Client: How does a small helical binder cover a site that mixes greasy side chains with charges of both signs? The target is an LPS-assembly lipoprotein from Alphaproteobacteria, and the binder has 68 residues.

Target sequence: MDRRTLIAATLSGCALILSGCGFQPLYGGGPSGVRLDGISLEQLGDERIDYLLRDELRDSFSRSGGRYRLVLEPAEVRRTGSGIGADGIATRYDLLLTVSFRIFETGNPDPVFDGSASGAGTYNIPLQPYAAITSQREGEELAARSAANRITLQVARFLRTAEGR

Starting binder: SEEYERRRRRKLKKMRKAIKKLIKKARAEGKSPKEIQELGVRLITNHSHEFDASDLEIVFDMLDELRQ

This is the structural model for those sequences.
Amino acid sequence: MDRRTLIAATLSGCALILSGCGFQPLYGGGPSGVRLDGISLEQLGDERIDYLLRDELRDSFSRSGGRYRLVLEPAEVRRTGSGIGADGIATRYDLLLTVSFRIFETGNPDPVFDGSASGAGTYNIPLQPYAAITSQREGEELAARSAANRITLQVARFLRTAEGR
Amino acid sequence: SEEYERRRRRKLKKMRKAIKKLIKKARAEGKSPKEIQELGVRLITNHSHEFDASDLEIVFDMLDELRQ
Repeated sequence: MDRRTLIAATLSGCALILSGCGFQPLYGGGPSGVRLDGISLEQLGDERIDYLLRDELRDSFSRSGGRYRLVLEPAEVRRTGSGIGADGIATRYDLLLTVSFRIFETGNPDPVFDGSASGAGTYNIPLQPYAAITSQREGEELAARSAANRITLQVARFLRTAEGR
Repeated sequence: SEEYERRRRRKLKKMRKAIKKLIKKARAEGKSPKEIQELGVRLITNHSHEFDASDLEIVFDMLDELRQ
């Protein structure tokens, strides 16, 4: 378990190094340039952050069956205050989204892969309601996109290894 | 999803009660409508870590509704 978490963190760092290769967003697009055949997505979580994560992933995965099924556990969100204003109150938050996932092969009740991924976002806490809502929305979306990219990379690596290619 | 919605409704109800209490106290202290708005915004932003962005919008709407 700890090795899988460390591998996910290491893979995230390696993804930054490889940003010029095959998963770099094409000119402002999301992960739309990555399509994973033969694997469908199932999300077990039912909170807004889980739906945001699903939205970031949906273009990379099949809508229906295939040889594999990716199952996402409910995401965990941690909000930590950072940056202290003149009045001692936090002026921004760091948001960490963490999700565990498993891959199942059709006809096999045991998972063939266990992994986890994290995505981070930040947002400001201005005293203007519309700005506060917008800033938090952007931070939530950034964290979901980051986690989705890391999930997509791990799944792509699994599929290449499983295909023996 | 029923469990998620129940928790969400409880948080929103708790926040509504807190806003009502703040407004009642501020009016008893003679605070102006502008001062009451500023106190309400500060209260909501101090709890912003408890809400996602869509629920934060609902909570700000509660402040506007309850202070007239």

Consultant: It has to pack against isoleucine, leucine and proline while leaving the nearby arginines and acids either paired or in water. Every structure and outcome here comes from computation, with no assay behind it. Each mutant is built on the best design so far, the current lead, and compared with it.

Client: Binder T45, in helix 2, rests against target I125 and L127. Is T45A likely to make the binder stickier?

Consultant: No, it is predicted to be less sticky, and the mutant cannot be placed reliably on the target. Alanine probably offers too little surface to those hydrophobic loop residues.

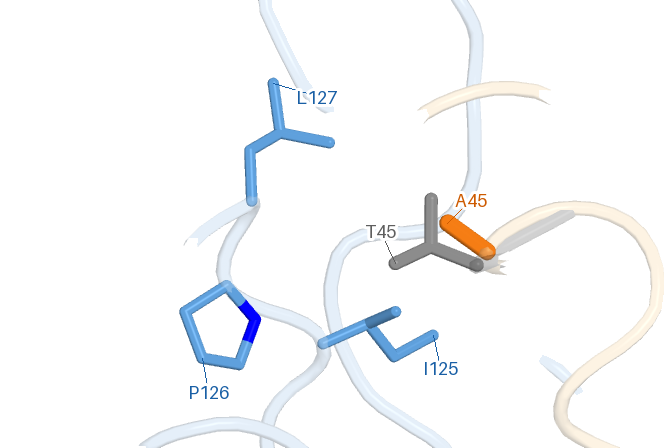
T45A overlaid on the lead's pose near target I125, P126 and L127, with the old side chain gray, the new one orange and target residues blue. Dashes in these pictures mark polar contacts in a single prediction; some don't hold up in repeat predictions, and the text doesn't count them.

Client: Binder R7, in helix 1, has no steady target contact. How would you characterise R7Q?

Consultant: Unfavourable: predicted binding suffers, and the mutant's placement is uncertain. The contacts do not explain why.

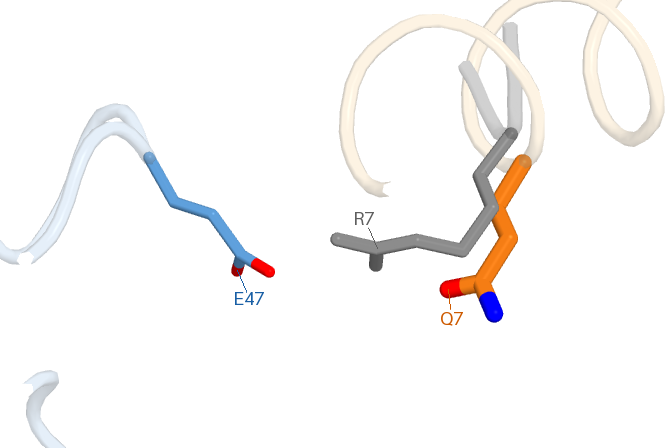
R7Q overlaid on the lead's pose, with target E47.

Client: Binder N46, in helix 2, just grazes target I89. What's the binding outcome of N46K?

Consultant: A large predicted improvement, making this mutant the current lead. Lysine also only brushes I89, so direct contact does not account for the gain. Its charge might suit a target loop that also carries D87.

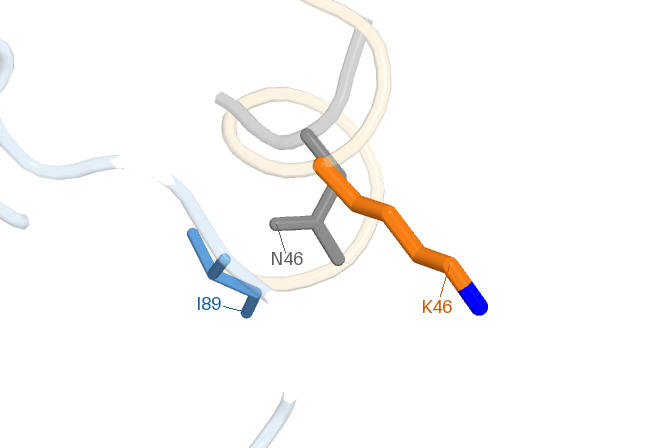
N46K beside target I89.

Client: Binder K11, in helix 1, makes no lasting contact with the target. Does K11H weaken binding?

Consultant: Yes, in the prediction it does, so lysine stays. Histidine finds no steady partner either, leaving the cause unclear.

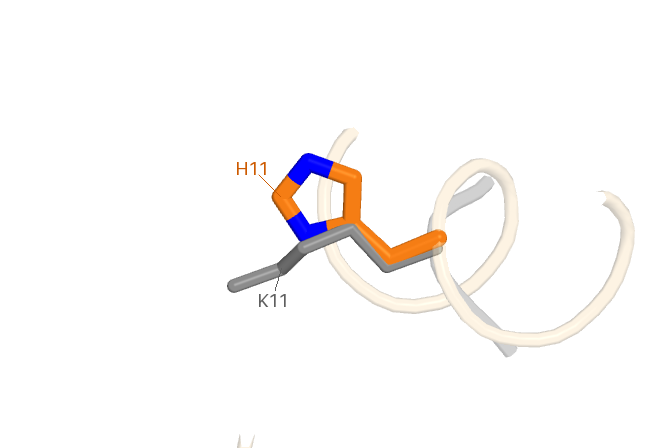
K11H, with no target residue close enough to draw.

Client: Binder E57, in helix 3, lies against target I133. Which binds more tightly, E57L or the current lead?

Consultant: The current lead, by a wide predicted margin. No dependable bound arrangement emerges for the mutant. Leucine might seem a match for isoleucine, but the glutamate forms a salt bridge with target R137 in the starting design, so its charge may matter.

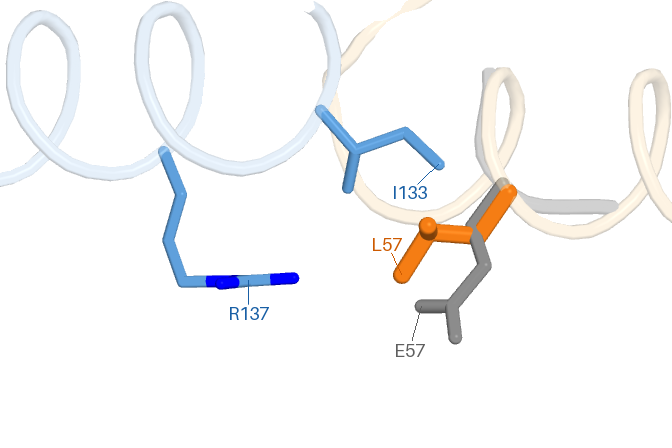
E57L overlaid on the lead's pose, with target I133 and R137.

Client: Take the same glutamate against target I133. Is E57Q likely to make the binder stickier?

Consultant: No, it is predicted to be far less sticky, again with uncertain placement. Glutamine keeps roughly the shape of glutamate without the charge, so both replacements point to a need for an acid near target R137.

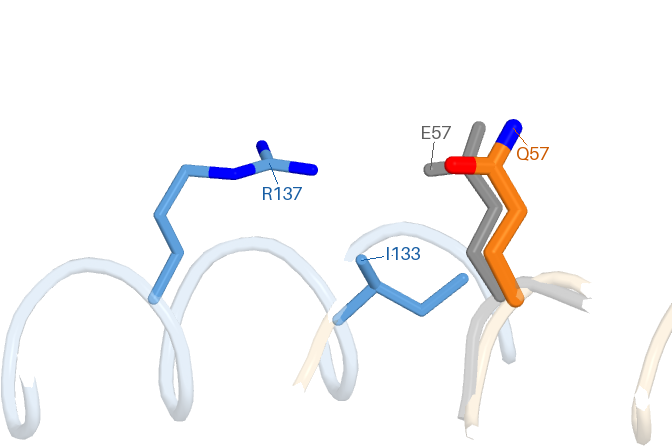
E57Q beside target I133 and R137.

Client: Binder F60, in helix 3, presses on target P129 and I133. How would you characterise F60L?

Consultant: Strongly unfavourable: computed binding suffers badly, and no convincing complex results. Aromatic rings stack well against proline, and the smaller leucine probably cannot cover the same patch.

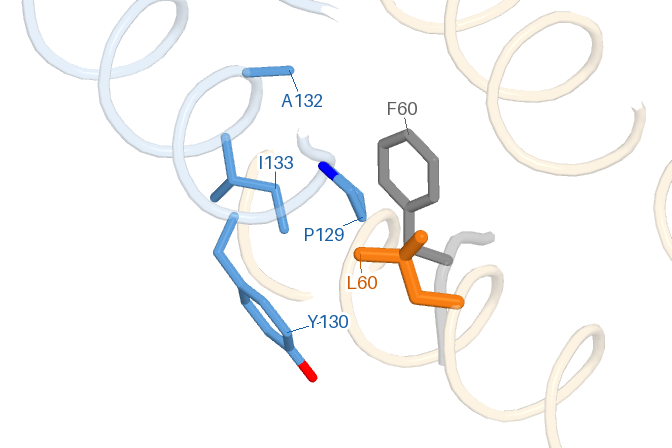
F60L with target P129, Y130, A132 and I133.

Client: Binder A53, in helix 3, nestles against target Q136 and R137, and its backbone hydrogen-bonds to target E140. What's the outcome of A53E?

Consultant: A large reduction in predicted binding, with no trustworthy fit to the target. Glutamate is probably too big for this spot, and E140 may repel it.

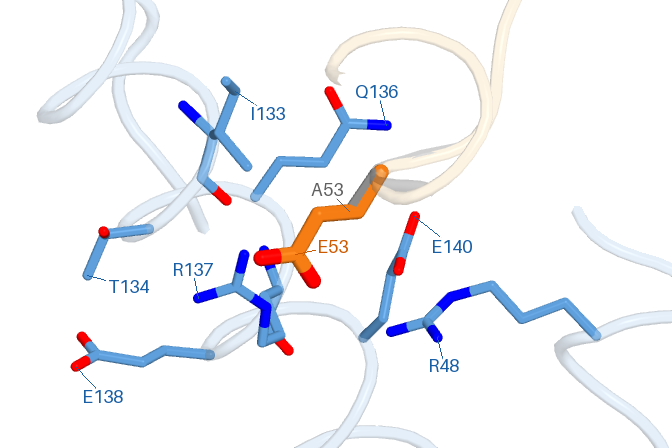
A53E overlaid on the lead's pose, among target residues including Q136, R137 and E140.

Client: Binder F51, in a loop, hydrogen-bonds through its backbone to target Q136. Does F51T weaken binding?

Consultant: Yes, it is predicted to weaken it sharply, and where the mutant sits is unresolved. A backbone bond does not require phenylalanine, so that contact alone is no explanation. The ring may brace the binder's own loop.

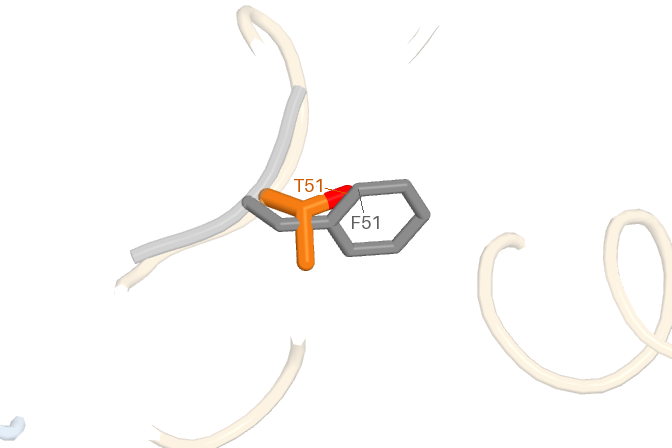
F51T overlaid on the lead's pose, with no target residue near enough to show.

Client: Binder E5, in helix 1, has no consistent target partner. Which binds more tightly, E5R or the current lead?

Consultant: The E5R mutant is predicted to, and it becomes the current lead, keeping N46K. The arginine has no steady contact in this mutant either. Reversing the charge may help helix 1 approach the target's acidic D46 and E47.

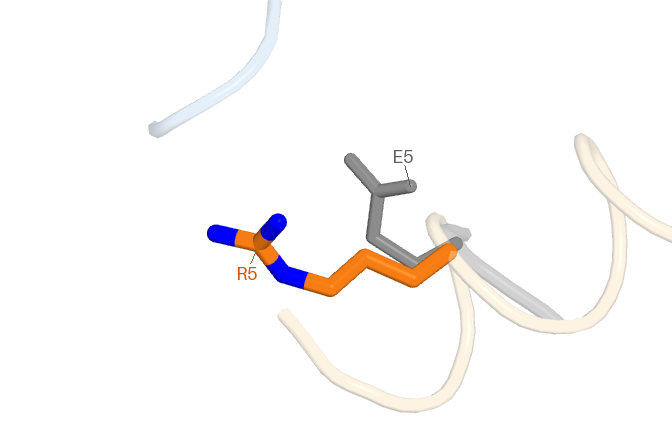
E5R, with no target residue within drawing range.

Client: Binder S54, in helix 3, lightly brushes target R48. Is S54N likely to make the binder stickier?

Consultant: Yes, it is expected to be stickier, and S54N joins the current lead. Asparagine settles against target R48 and hydrogen-bonds to target R137. Its longer reach and amide oxygen, a good acceptor for arginine, plausibly explain the gain.

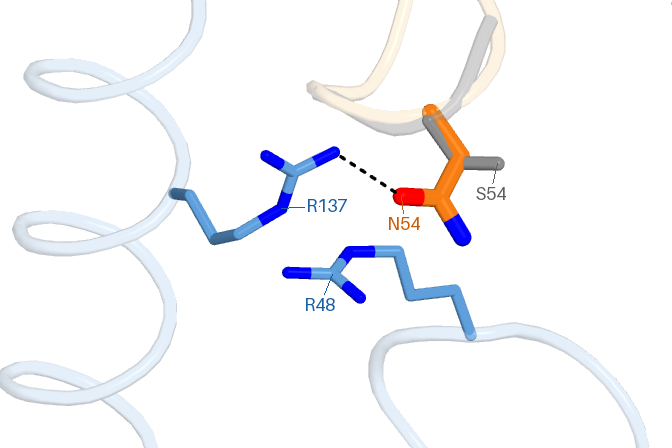
S54N with target R48 and R137.

Client: Binder Y4, in helix 1, touches target E47. In binder helix 2, P33 has no steady contact, while V41 meets target L127 and P129. How would you characterise Y4A+P33E+V41I?

Consultant: Favourable: modelled binding improves, and all three replacements enter the current lead. Binder A4 still touches E47, E33 has no regular partner, and I41 meets the same two target residues. Isoleucine may fill that hydrophobic patch better, but the replacements arrive together, so none can take the credit.

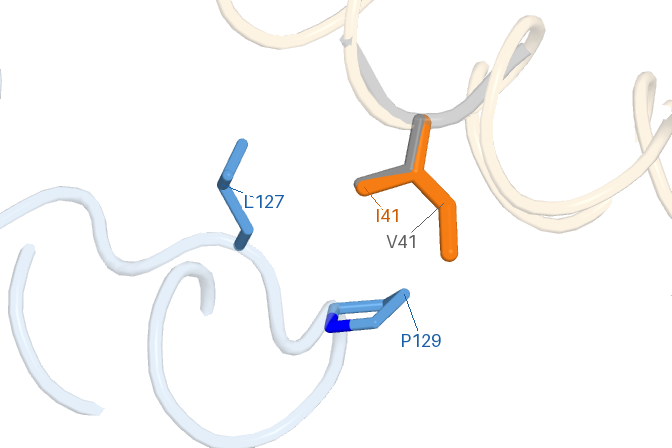
V41I beside target L127 and P129.

Client: Binder S1, at the start of the chain, makes a backbone hydrogen bond to target D46. What's the outcome of S1Q?

Consultant: No meaningful shift in predicted binding, so serine stays. Glutamine makes the same bond, presumably because it depends little on the side chain.

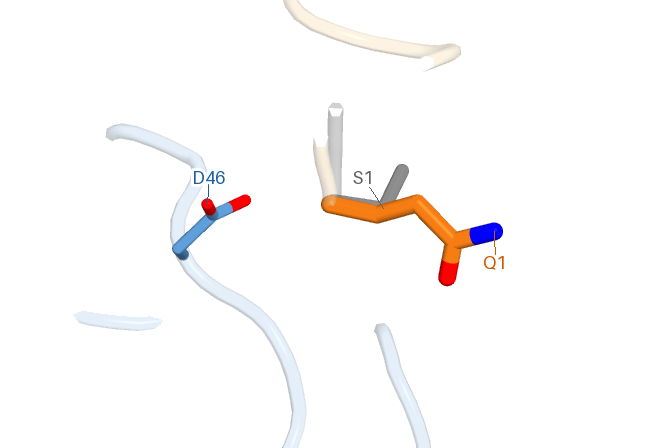
S1Q beside target D46.

Client: Binder R67, in helix 3, has no stable contact with the target. Does R67L weaken binding?

Consultant: No, computed binding looks unaffected, and the current lead stands. Leucine does not engage the target either, which is probably why.

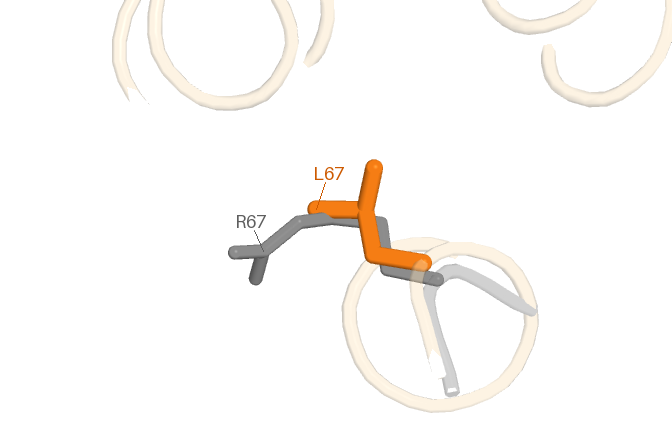
R67L, with no target residue close enough to appear.

Client: Binder K14, in helix 1, lacks a steady target partner. Which binds more tightly, K14E or the current lead?

Consultant: Neither; they look equivalent in the prediction, and lysine is kept. Glutamate gains no contact, and charge seems to matter little at this position.

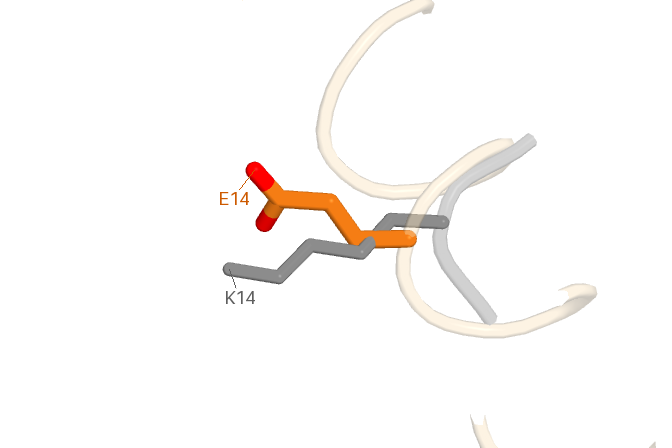
K14E, with no target residue near enough to draw.

Client: Back to binder A53, tucked against target Q136 and R137 with its backbone bonded to E140. Is A53G likely to make the binder stickier?

Consultant: No, it is predicted to be less sticky. Glycine keeps the backbone bond but loses the packing against Q136 and R137, and it may loosen the helix. Taken with A53E, this suggests a space suited to a methyl group.

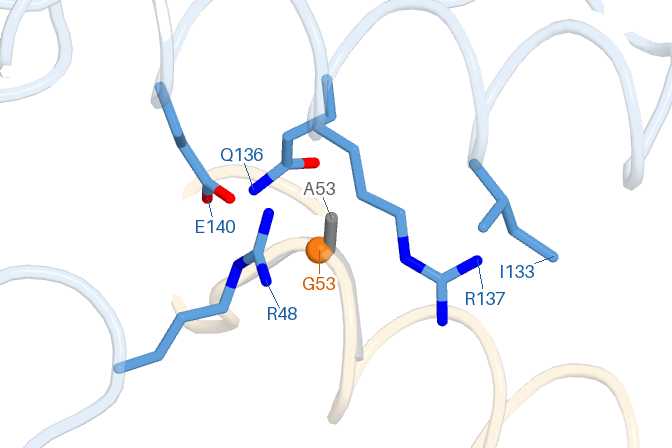
A53G with target R48, I133, Q136, R137 and E140.

Client: Binder K13, in helix 1, makes no sustained target contact. How would you characterise K13R?

Consultant: Neutral: predicted binding is unaltered, and the replacement is not kept. Arginine has no steady contact either and preserves the charge, so the target probably sees little difference.

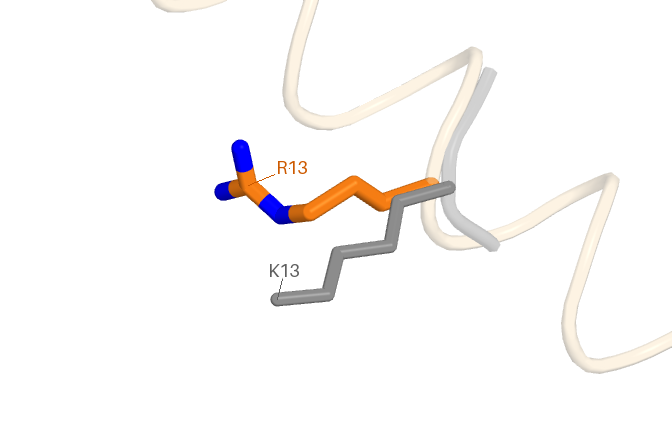
K13R, with no target residue in drawing range.

Client: Which design comes out best overall?

Consultant: The one carrying Y4A+E5R+P33E+V41I+N46K+S54N. It is predicted to bind far better than the start, and its interface is modelled with confidence.

Its sequence: SEEARRRRRRKLKKMRKAIKKLIKKARAEGKSEKEIQELGIRLITKHSHEFDANDLEIVFDMLDELRQ

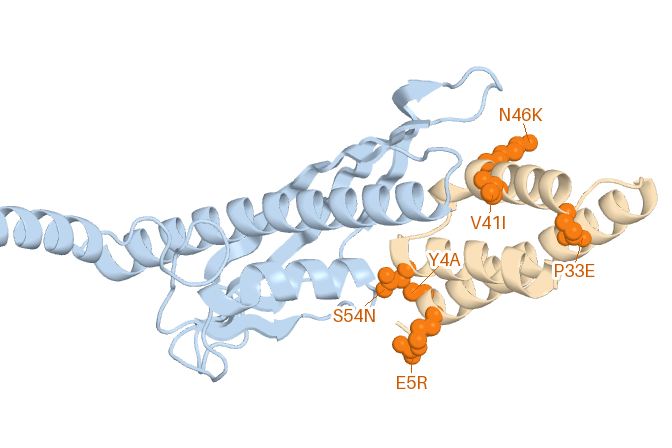
The whole final complex, with the target pale blue, the binder pale orange and the side chains that differ from the start as orange spheres.

Client: So what does this target want from a binder?

Consultant: The predictions favor a hydrophobic centre covered by side chains of sufficient size. Binder I41 lies on target L127 and P129, and binder T45 on target I89, I125 and L127. From binder helix 3, L56 meets target A132 and I133, while the aromatic F60 covers target P129 and I133. Binder H49 adds packing against target Y93.

Along the target helix bearing Q136, R137 and E140, they favor phenylalanine at binder position 51, a small alanine at 53, a hydrogen-bonding asparagine at 54 and an acid at 57, which pairs with R137 in the final complex. Binder D52 and N54 also lean on target R48.

Near the target's acidic loops, they favor positive side chains. In the final complex, binder R5 forms a salt bridge with target D46 and binder K46 rests on target I89, although neither contact is established when the replacement first appears. The unchanged binder R42 pairs with target D87.

The replacements tried at binder positions 1, 13, 14 and 67 make little predicted difference, yet R7 and K11 seem worth keeping despite having no steady contact. Above all, the predictions argue against trimming binder T45, removing the ring at 51 or 60, neutralising E57, or exchanging A53 for either glutamate or glycine.